# Antibody mutations against CheX

A helical glutamate on chemotaxis protein CheX, from a Planctomycetota bacterium, meets the second heavy-chain binding loop (CDR-H2) of the starting antibody Fv through both aromatic packing and hydrogen bonds. All structures and mutation effects here come from computation, not measurement.

Target sequence: MIPHPFFEKFMASETFDVNMLNPFIKCTKDVFEKMARIQVQREGLKLKSDYLMDGRYSGIIGLAGAGSGSAIISLPDSLARTTVANMLYMEPEELSDDDIEDGVGELINMVAGAAKSSFSDTPFSFDISLPMVLKGVPGKYEVAHKAGVPCFEIKFSCFELGETFILEISIKSNN

Starting design: VH: EVQLVESGGGLVKPGGSLKLSCAASGFTFSEYPMSWVRQSPEKRLEWVATIFAYSAYAYYPDSVKGRFTISRDNAKNTLYLQMSSLRSDDTAIYYCTRDIYLENVMEYWGQGTILTVSS VL: DIVVTQSPKFMSTSAGDRVSITCKARQDVRSYLNWYQQKPGQSPKLLIYRADERHTGVPDRFTGSGSGTDFTLTISSVQSEDVADYFCQQDYKKPFTFGAGTKLELK

Co-folded model of the target and the binder:
Amino acid sequence: MIPHPFFEKFMASETFDVNMLNPFIKCTKDVFEKMARIQVQREGLKLKSDYLMDGRYSGIIGLAGAGSGSAIISLPDSLARTTVANMLYMEPEELSDDDIEDGVGELINMVAGAAKSSFSDTPFSFDISLPMVLKGVPGKYEVAHKAGVPCFEIKFSCFELGETFILEISIKSNN
Amino acid sequence: EVQLVESGGGLVKPGGSLKLSCAASGFTFSEYPMSWVRQSPEKRLEWVATIFAYSAYAYYPDSVKGRFTISRDNAKNTLYLQMSSLRSDDTAIYYCTRDIYLENVMEYWGQGTILTVSS
Amino acid sequence: DIVVTQSPKFMSTSAGDRVSITCKARQDVRSYLNWYQQKPGQSPKLLIYRADERHTGVPDRFTGSGSGTDFTLTISSVQSEDVADYFCQQDYKKPFTFGAGTKLELK
Repeated sequence: MIPHPFFEKFMASETFDVNMLNPFIKCTKDVFEKMARIQVQREGLKLKSDYLMDGRYSGIIGLAGAGSGSAIISLPDSLARTTVANMLYMEPEELSDDDIEDGVGELINMVAGAAKSSFSDTPFSFDISLPMVLKGVPGKYEVAHKAGVPCFEIKFSCFELGETFILEISIKSNN
Repeated sequence: EVQLVESGGGLVKPGGSLKLSCAASGFTFSEYPMSWVRQSPEKRLEWVATIFAYSAYAYYPDSVKGRFTISRDNAKNTLYLQMSSLRSDDTAIYYCTRDIYLENVMEYWGQGTILTVSS
Repeated sequence: DIVVTQSPKFMSTSAGDRVSITCKARQDVRSYLNWYQQKPGQSPKLLIYRADERHTGVPDRFTGSGSGTDFTLTISSVQSEDVADYFCQQDYKKPFTFGAGTKLELK
């Protein structure tokens, strides 16, 4: 459970409920383990203060409905390649750039889609958009989240591969 | 409510071909991975094919790989299974399923369509 | 292929009884095991996923448990509408194999 006193104070002044992160964390672990046979653990959590993306590939999906916002997964090159290779039952060397991009898009689609069911009977229910995938130099490109809506950066580690990746969640109630 | 309605089953000779359809309604079809699962006359269940929601990448067990092709038409809310080189052990009820986003957890099932492969 | 083996194949019980159906996987499937119910003349329906997660609308008397290789579906007080075939399925590794089923009947 995310520490309550900090998020309780923040949530009282915003539309975001800290419990909305737990389904995304669980679903990310499940997707990596089931689809790629890679075990990952949440390593850290912070409020994001800039728009910089920390990954070679960023998969972006919009959330729309009673709740609205975005979910973003950002992976370094080596982790994206290995993960997508495992998902497709291919060797990493066989993947084209398009394969990796499509796989990263599928990853965020699965994470957000799986998390969606946890919100279906709440005022934060949402549908998901088609994903968009950006490829860039880590730390050198930006994706803006809506000003005034908190964006939580969740860092995951993949112990077996010595790699980390970032999941970003920004969501508000439209009521 | 989620509805999945399969069609296109029938009697086919060994070596023949047949295409199954599944009409989907009550949900945003393009958001969900979809599968085909079959049930033999002995009531054994076997996963047959899965297609991703976004990339439309598809995968199959070895028993049907190379003979069956799953596809989807998101504009028509329809899932397909193209079957070729049919054998008697392909005889089964074929179910269309909407899977949860973790794939191959068959959340909702259609009523099935019957394929009989017999000389 | 990860074979999953159900027992018993057939069970005859009385209304109100507690019954358990087991599913054993030949390999570790973590918690990626699902349970389906198929009533006579109907298609299968999801009961339990991820070993112990009850699908929406499934009565509380159905409970899933286990991890790794050994899994159990428990019905705490069998009712007449529970007469069905029950199937487990692992979805950890391709191909996603089903058990052979357990037929539950009332005396």

H: and L: mark the binder's heavy and light chains, each numbered sequentially, and unprefixed residues belong to the target. Each step is compared with the baseline, the best design so far.

Step 1. Q: With F to S at position H:52 and Y to D at H:101, would the complex be more or less stable? A: Less stable, the prediction says, so the baseline stays. H:F52 rests against M35, M87 and E106, while H:Y101 covers N109, M110, G113, A114 and I128. The variant cannot be placed reliably, but small polar groups probably replace these rings poorly.

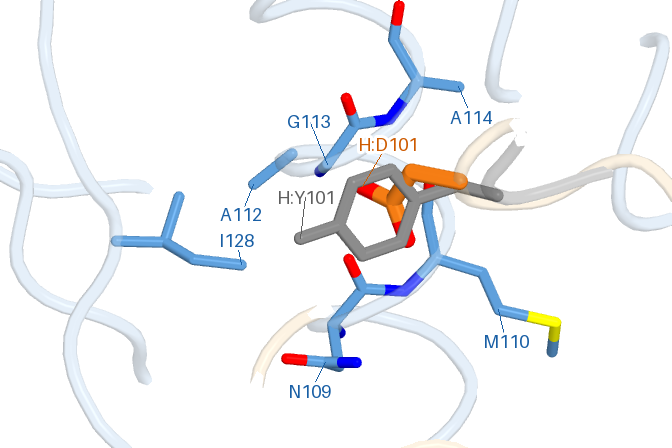
Y to D at H:101 is overlaid on the baseline pose near M110, A114 and I128, with the old side chain gray, the new orange and target residues blue. In every panel, a dashed line is a polar contact in that particular model; the text counts only contacts that most of the models share.

Step 2. Q: Are Y to R at position H:101 and K to R at L:94 bad news for binding? A: No, the predicted news is neutral, and neither is kept. H:R101 retains G113 and A114 and hydrogen-bonds to the G113 backbone, but approaches the positive K116. L:R94 stays against Y89 and adds hydrogen bonds to M87 and Y89. Losses elsewhere, including H:Y57's bond to L88, may cancel the gains.

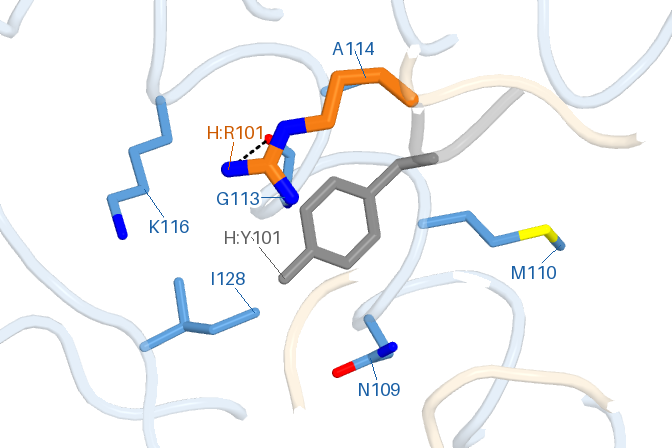
Y to R at H:101 appears beside G113, A114 and K116.

Step 3. Q: Would Y to E at position L:32 and Y to N at L:92 strengthen the binder's grip? A: No, the modelled grip weakens, and both are dropped. L:Y32 lies against E33 and K34 and hydrogen-bonds to E33, whereas L:Y92 only grazes them. No trustworthy pose emerges, though a carboxylate near E33 could be repelled.

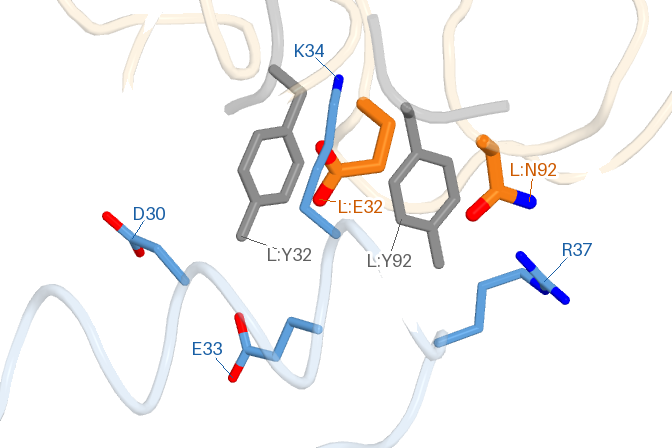
Y to E at L:32 and Y to N at L:92 appear with E33, K34 and R37.

Step 4. Q: Is binding impaired by Y to F at position H:54? A: No, predicted binding is preserved, and the baseline stays. The ring still meets G105, E106 and P131, trading N109 for D102, although H:S55 loses a hydrogen bond to E106. The tyrosine hydroxyl seems dispensable here.

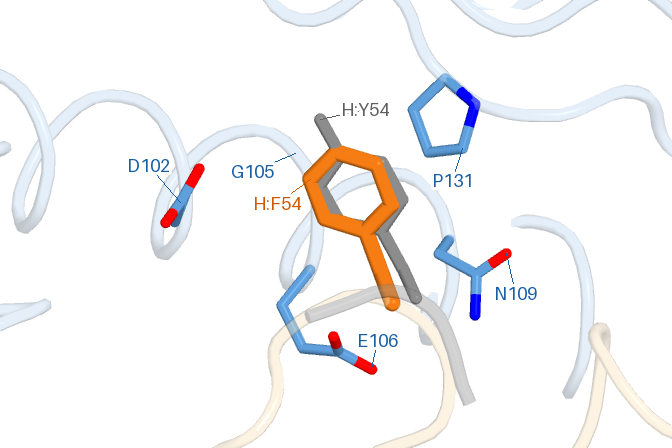
Y to F at H:54 is shown with G105, E106 and P131.

Step 5. Q: With Y to L at position H:57 and Y to F at L:32, would the complex be more or less stable? A: Far more stable in the prediction, and both enter the baseline. H:L57 gives up a hydrogen bond to the L88 backbone but keeps the packing there and reaches D102. L:F32 lets go of E33 and remains against K34. Nonpolar packing may suit these spots better, though neither mutation can be credited alone.

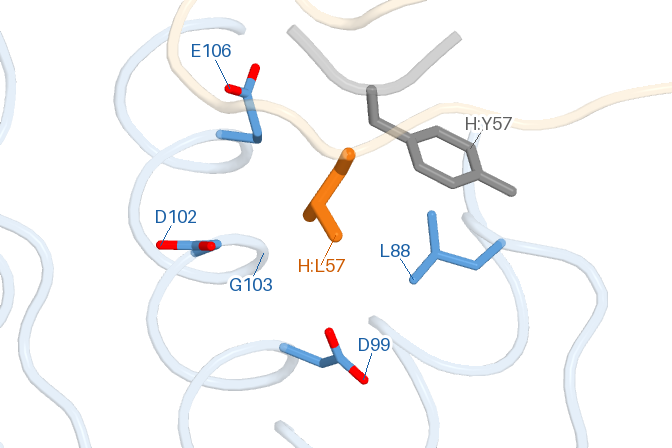
Y to L at H:57 appears near L88, D99 and D102.

Step 6. Q: Are Y to W at position H:59 and K to M at L:94 bad news for binding? A: Yes, predicted binding suffers badly, and both are discarded. Both original residues lean on Y89. Extra bulk or lost charge might disrupt that arrangement, but there is no dependable pose to check.

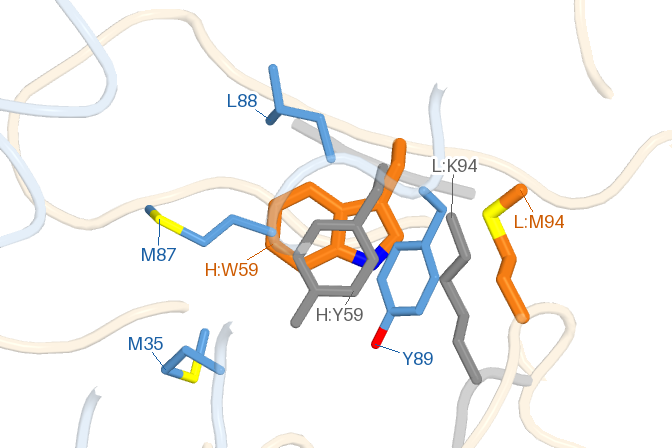
Y to W at H:59 and K to M at L:94 appear with L88 and Y89.

Step 7. Q: Would K to G at position L:93 strengthen the grip? A: Yes, the computed grip strengthens greatly, and glycine joins the baseline. The lysine sits near the likewise positive R37, which glycine hardly touches. L:K94 gains a hydrogen bond to the M35 backbone, and H:K65 and L:P95 engage Y89, while H:F52 leaves M35. Relieved repulsion is a likely cause, perhaps helped by backbone flexibility.

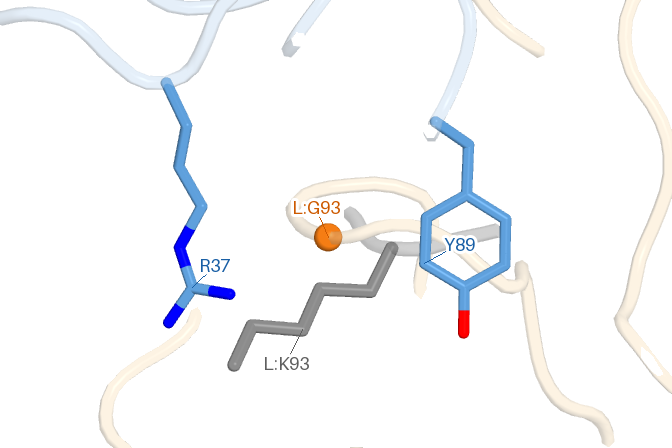
K to G at L:93 is shown with R37 and Y89.

Step 8. Q: Is binding impaired by A to T at position H:53 and D to N at H:99? A: Not at all; predicted binding is enhanced, and both carry forward. Where alanine only brushes E106, H:T53 hydrogen-bonds to E106 and N109. H:99 has no stable target contact either way. The new bonds are a plausible cause, but removing a negative charge could also contribute.

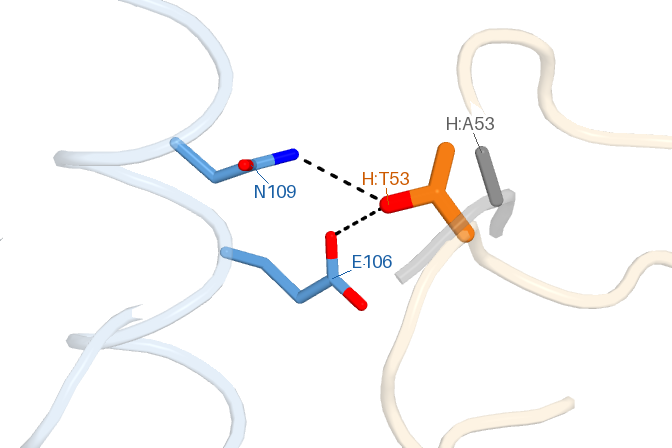
A to T at H:53 appears beside E106 and N109.

Step 9. Q: With Y to F at position L:92, would the complex be more or less stable? A: About equally stable, as modelled, so tyrosine stays. Either ring rests on R37, suggesting that the hydroxyl adds little.

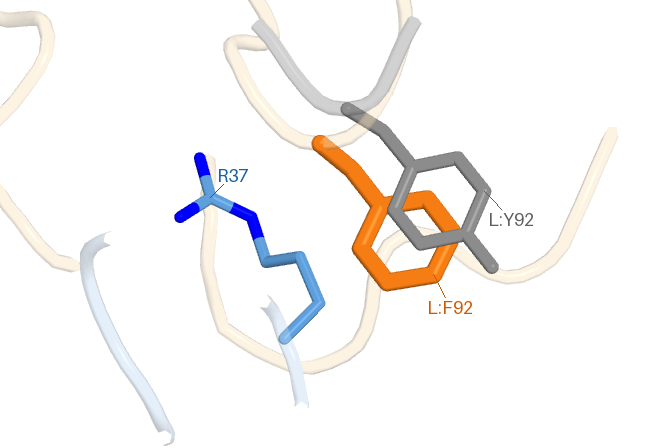
Y to F at L:92 is shown beside R37.

Step 10. Q: Are L to P at position H:57 and L to S at H:102 bad news for binding? A: Yes, computed binding falls steeply, and both leucines stay. H:L102 packs against V31 and M110, which serine merely skims. H:P57 keeps L88 but swaps D102 for E106, and nearby H:Y54 loses hydrogen bonds to the target backbone. Lost hydrophobic contact, a proline-constrained loop or both may be responsible.

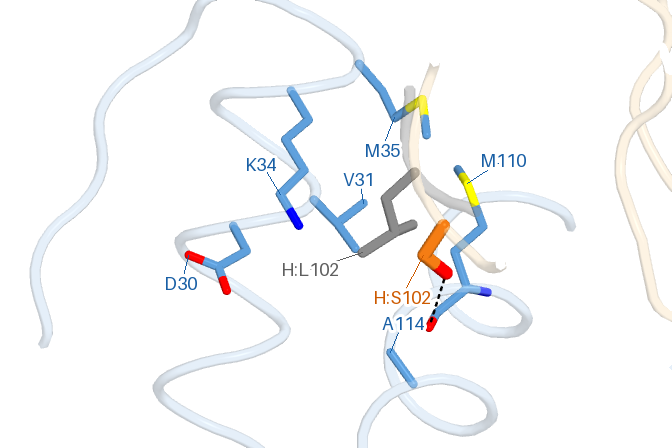
L to S at H:102 appears with V31, M110 and A114.

Step 11. Q: Would Y to Q at position H:54 and S to D at H:55 strengthen the grip? A: No, the predicted grip weakens, and neither is kept. H:Y54 spreads over G105, E106, N109, L130 and P131, whereas glutamine keeps only a backbone hydrogen bond to E106. H:D55 loses serine's contacts with D102 and E106, plausibly because these acids repel it.

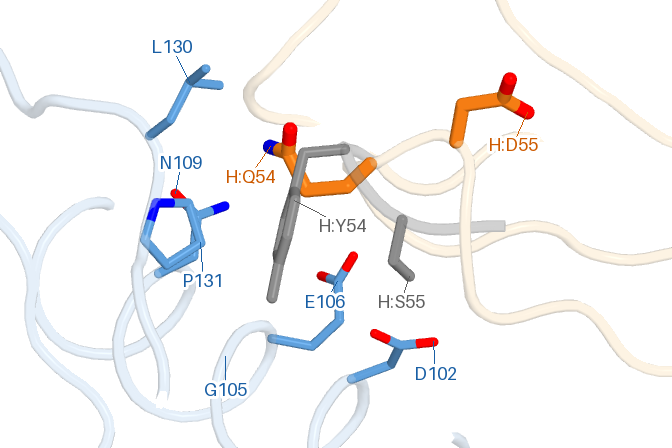
Y to Q at H:54 and S to D at H:55 appear with D102, E106 and P131.

Step 12. Q: Is binding impaired by S to L at position H:55? A: Yes, severely in the prediction, so serine stays. Leucine touches D102 but loses serine's hydrogen bonds to E106, and H:Y54 loses its bonds to the target backbone. A bulky group probably pushes the loop out of place.

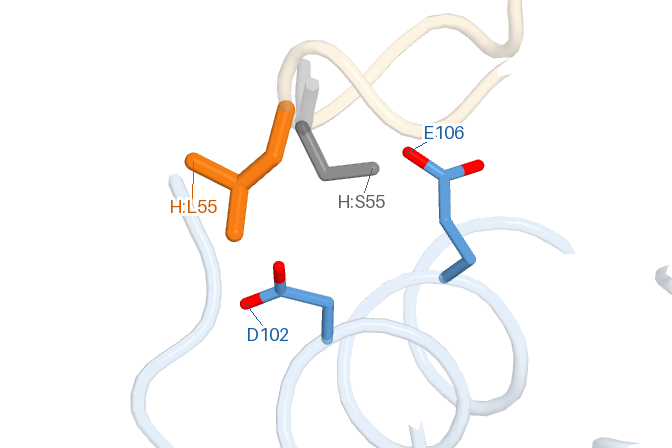
S to L at H:55 is shown beside D102 and E106.

Step 13. Q: With P to L at position H:33 and D to E at L:91, would the complex be more or less stable? A: More stable, as computed, and both join the baseline. H:L33 just reaches M35, where proline makes no lasting contact, and L:91 keeps its backbone hydrogen bond to Y89. H:L102 gains A114, but H:E31 loses its salt bridge with K116. These contacts do not clearly explain the gain.

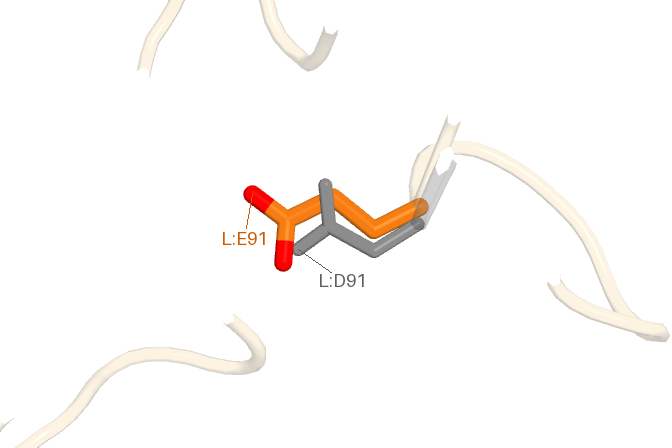
D to E at L:91 is shown with no target residue near enough to draw.

Step 14. Q: Is S to G at position H:55 bad news for binding? A: No, it is predicted to be neutral, and the baseline stays. Glycine loses the side-chain hydrogen bond to E106 but keeps the backbone one, and H:A56 adds its own. Given the leucine result, small size seems more important here than the hydroxyl.

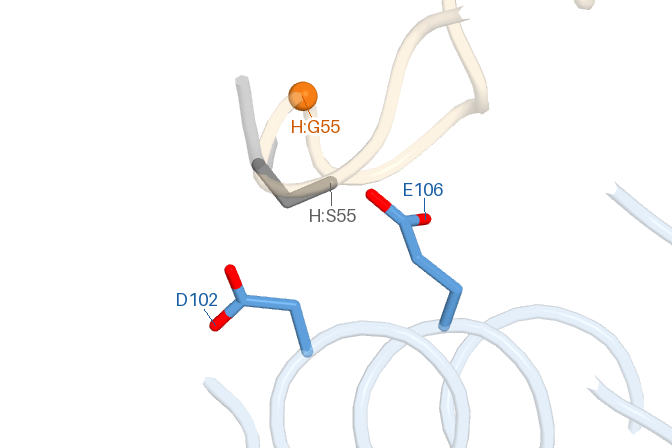
S to G at H:55 appears with D102 and E106.

Step 15. Q: Would F to P at position H:52 and Y to H at H:59 strengthen the grip? A: No, the modelled grip weakens, and both are dropped. H:F52 contacts M35, M87, L88 and E106, and H:Y59 covers L88 and Y89. Their replacements scarcely reach the target, and H:T53 and H:Y54 lose backbone bonds to E106. The larger rings probably fill this mostly hydrophobic patch better.

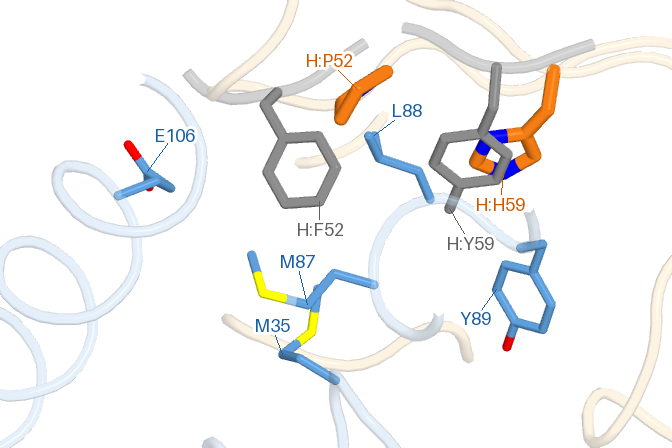
F to P at H:52 and Y to H at H:59 appear with M35, L88 and Y89.

The best design comes from step 13, carries the mutations of steps 5, 7, 8 and 13, and is predicted to bind far better than the start.

Final design: VH: EVQLVESGGGLVKPGGSLKLSCAASGFTFSEYLMSWVRQSPEKRLEWVATIFTYSALAYYPDSVKGRFTISRDNAKNTLYLQMSSLRSDDTAIYYCTRNIYLENVMEYWGQGTILTVSS VL: DIVVTQSPKFMSTSAGDRVSITCKARQDVRSFLNWYQQKPGQSPKLLIYRADERHTGVPDRFTGSGSGTDFTLTISSVQSEDVADYFCQQEYGKPFTFGAGTKLELK

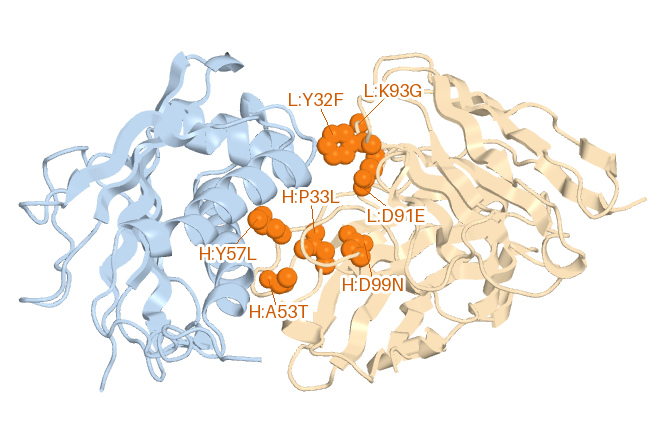
The whole final complex shows the target in pale blue, the binder in pale orange and the mutated side chains as orange spheres.

The predictions favor a CDR-H2 that surrounds E106 with hydrogen bonds, with threonine at H:53, an aromatic ring at H:54 and a small residue at H:55. They also favor hydrophobic cover for M35, M87, L88 and Y89, supplied by rings at H:52 and H:59 and leucine at H:57, while leucine at H:102 meets M110 and A114. Near R37, they prefer rings at L:32 and L:92, and glycine over lysine at L:93.

The clearest thing to avoid is bulk at H:55. With less certainty, because these mutations come in pairs, the predictions also disfavor acids at H:55, H:101 and L:32, proline at H:52 or H:57, and small polar replacements for the main packing residues.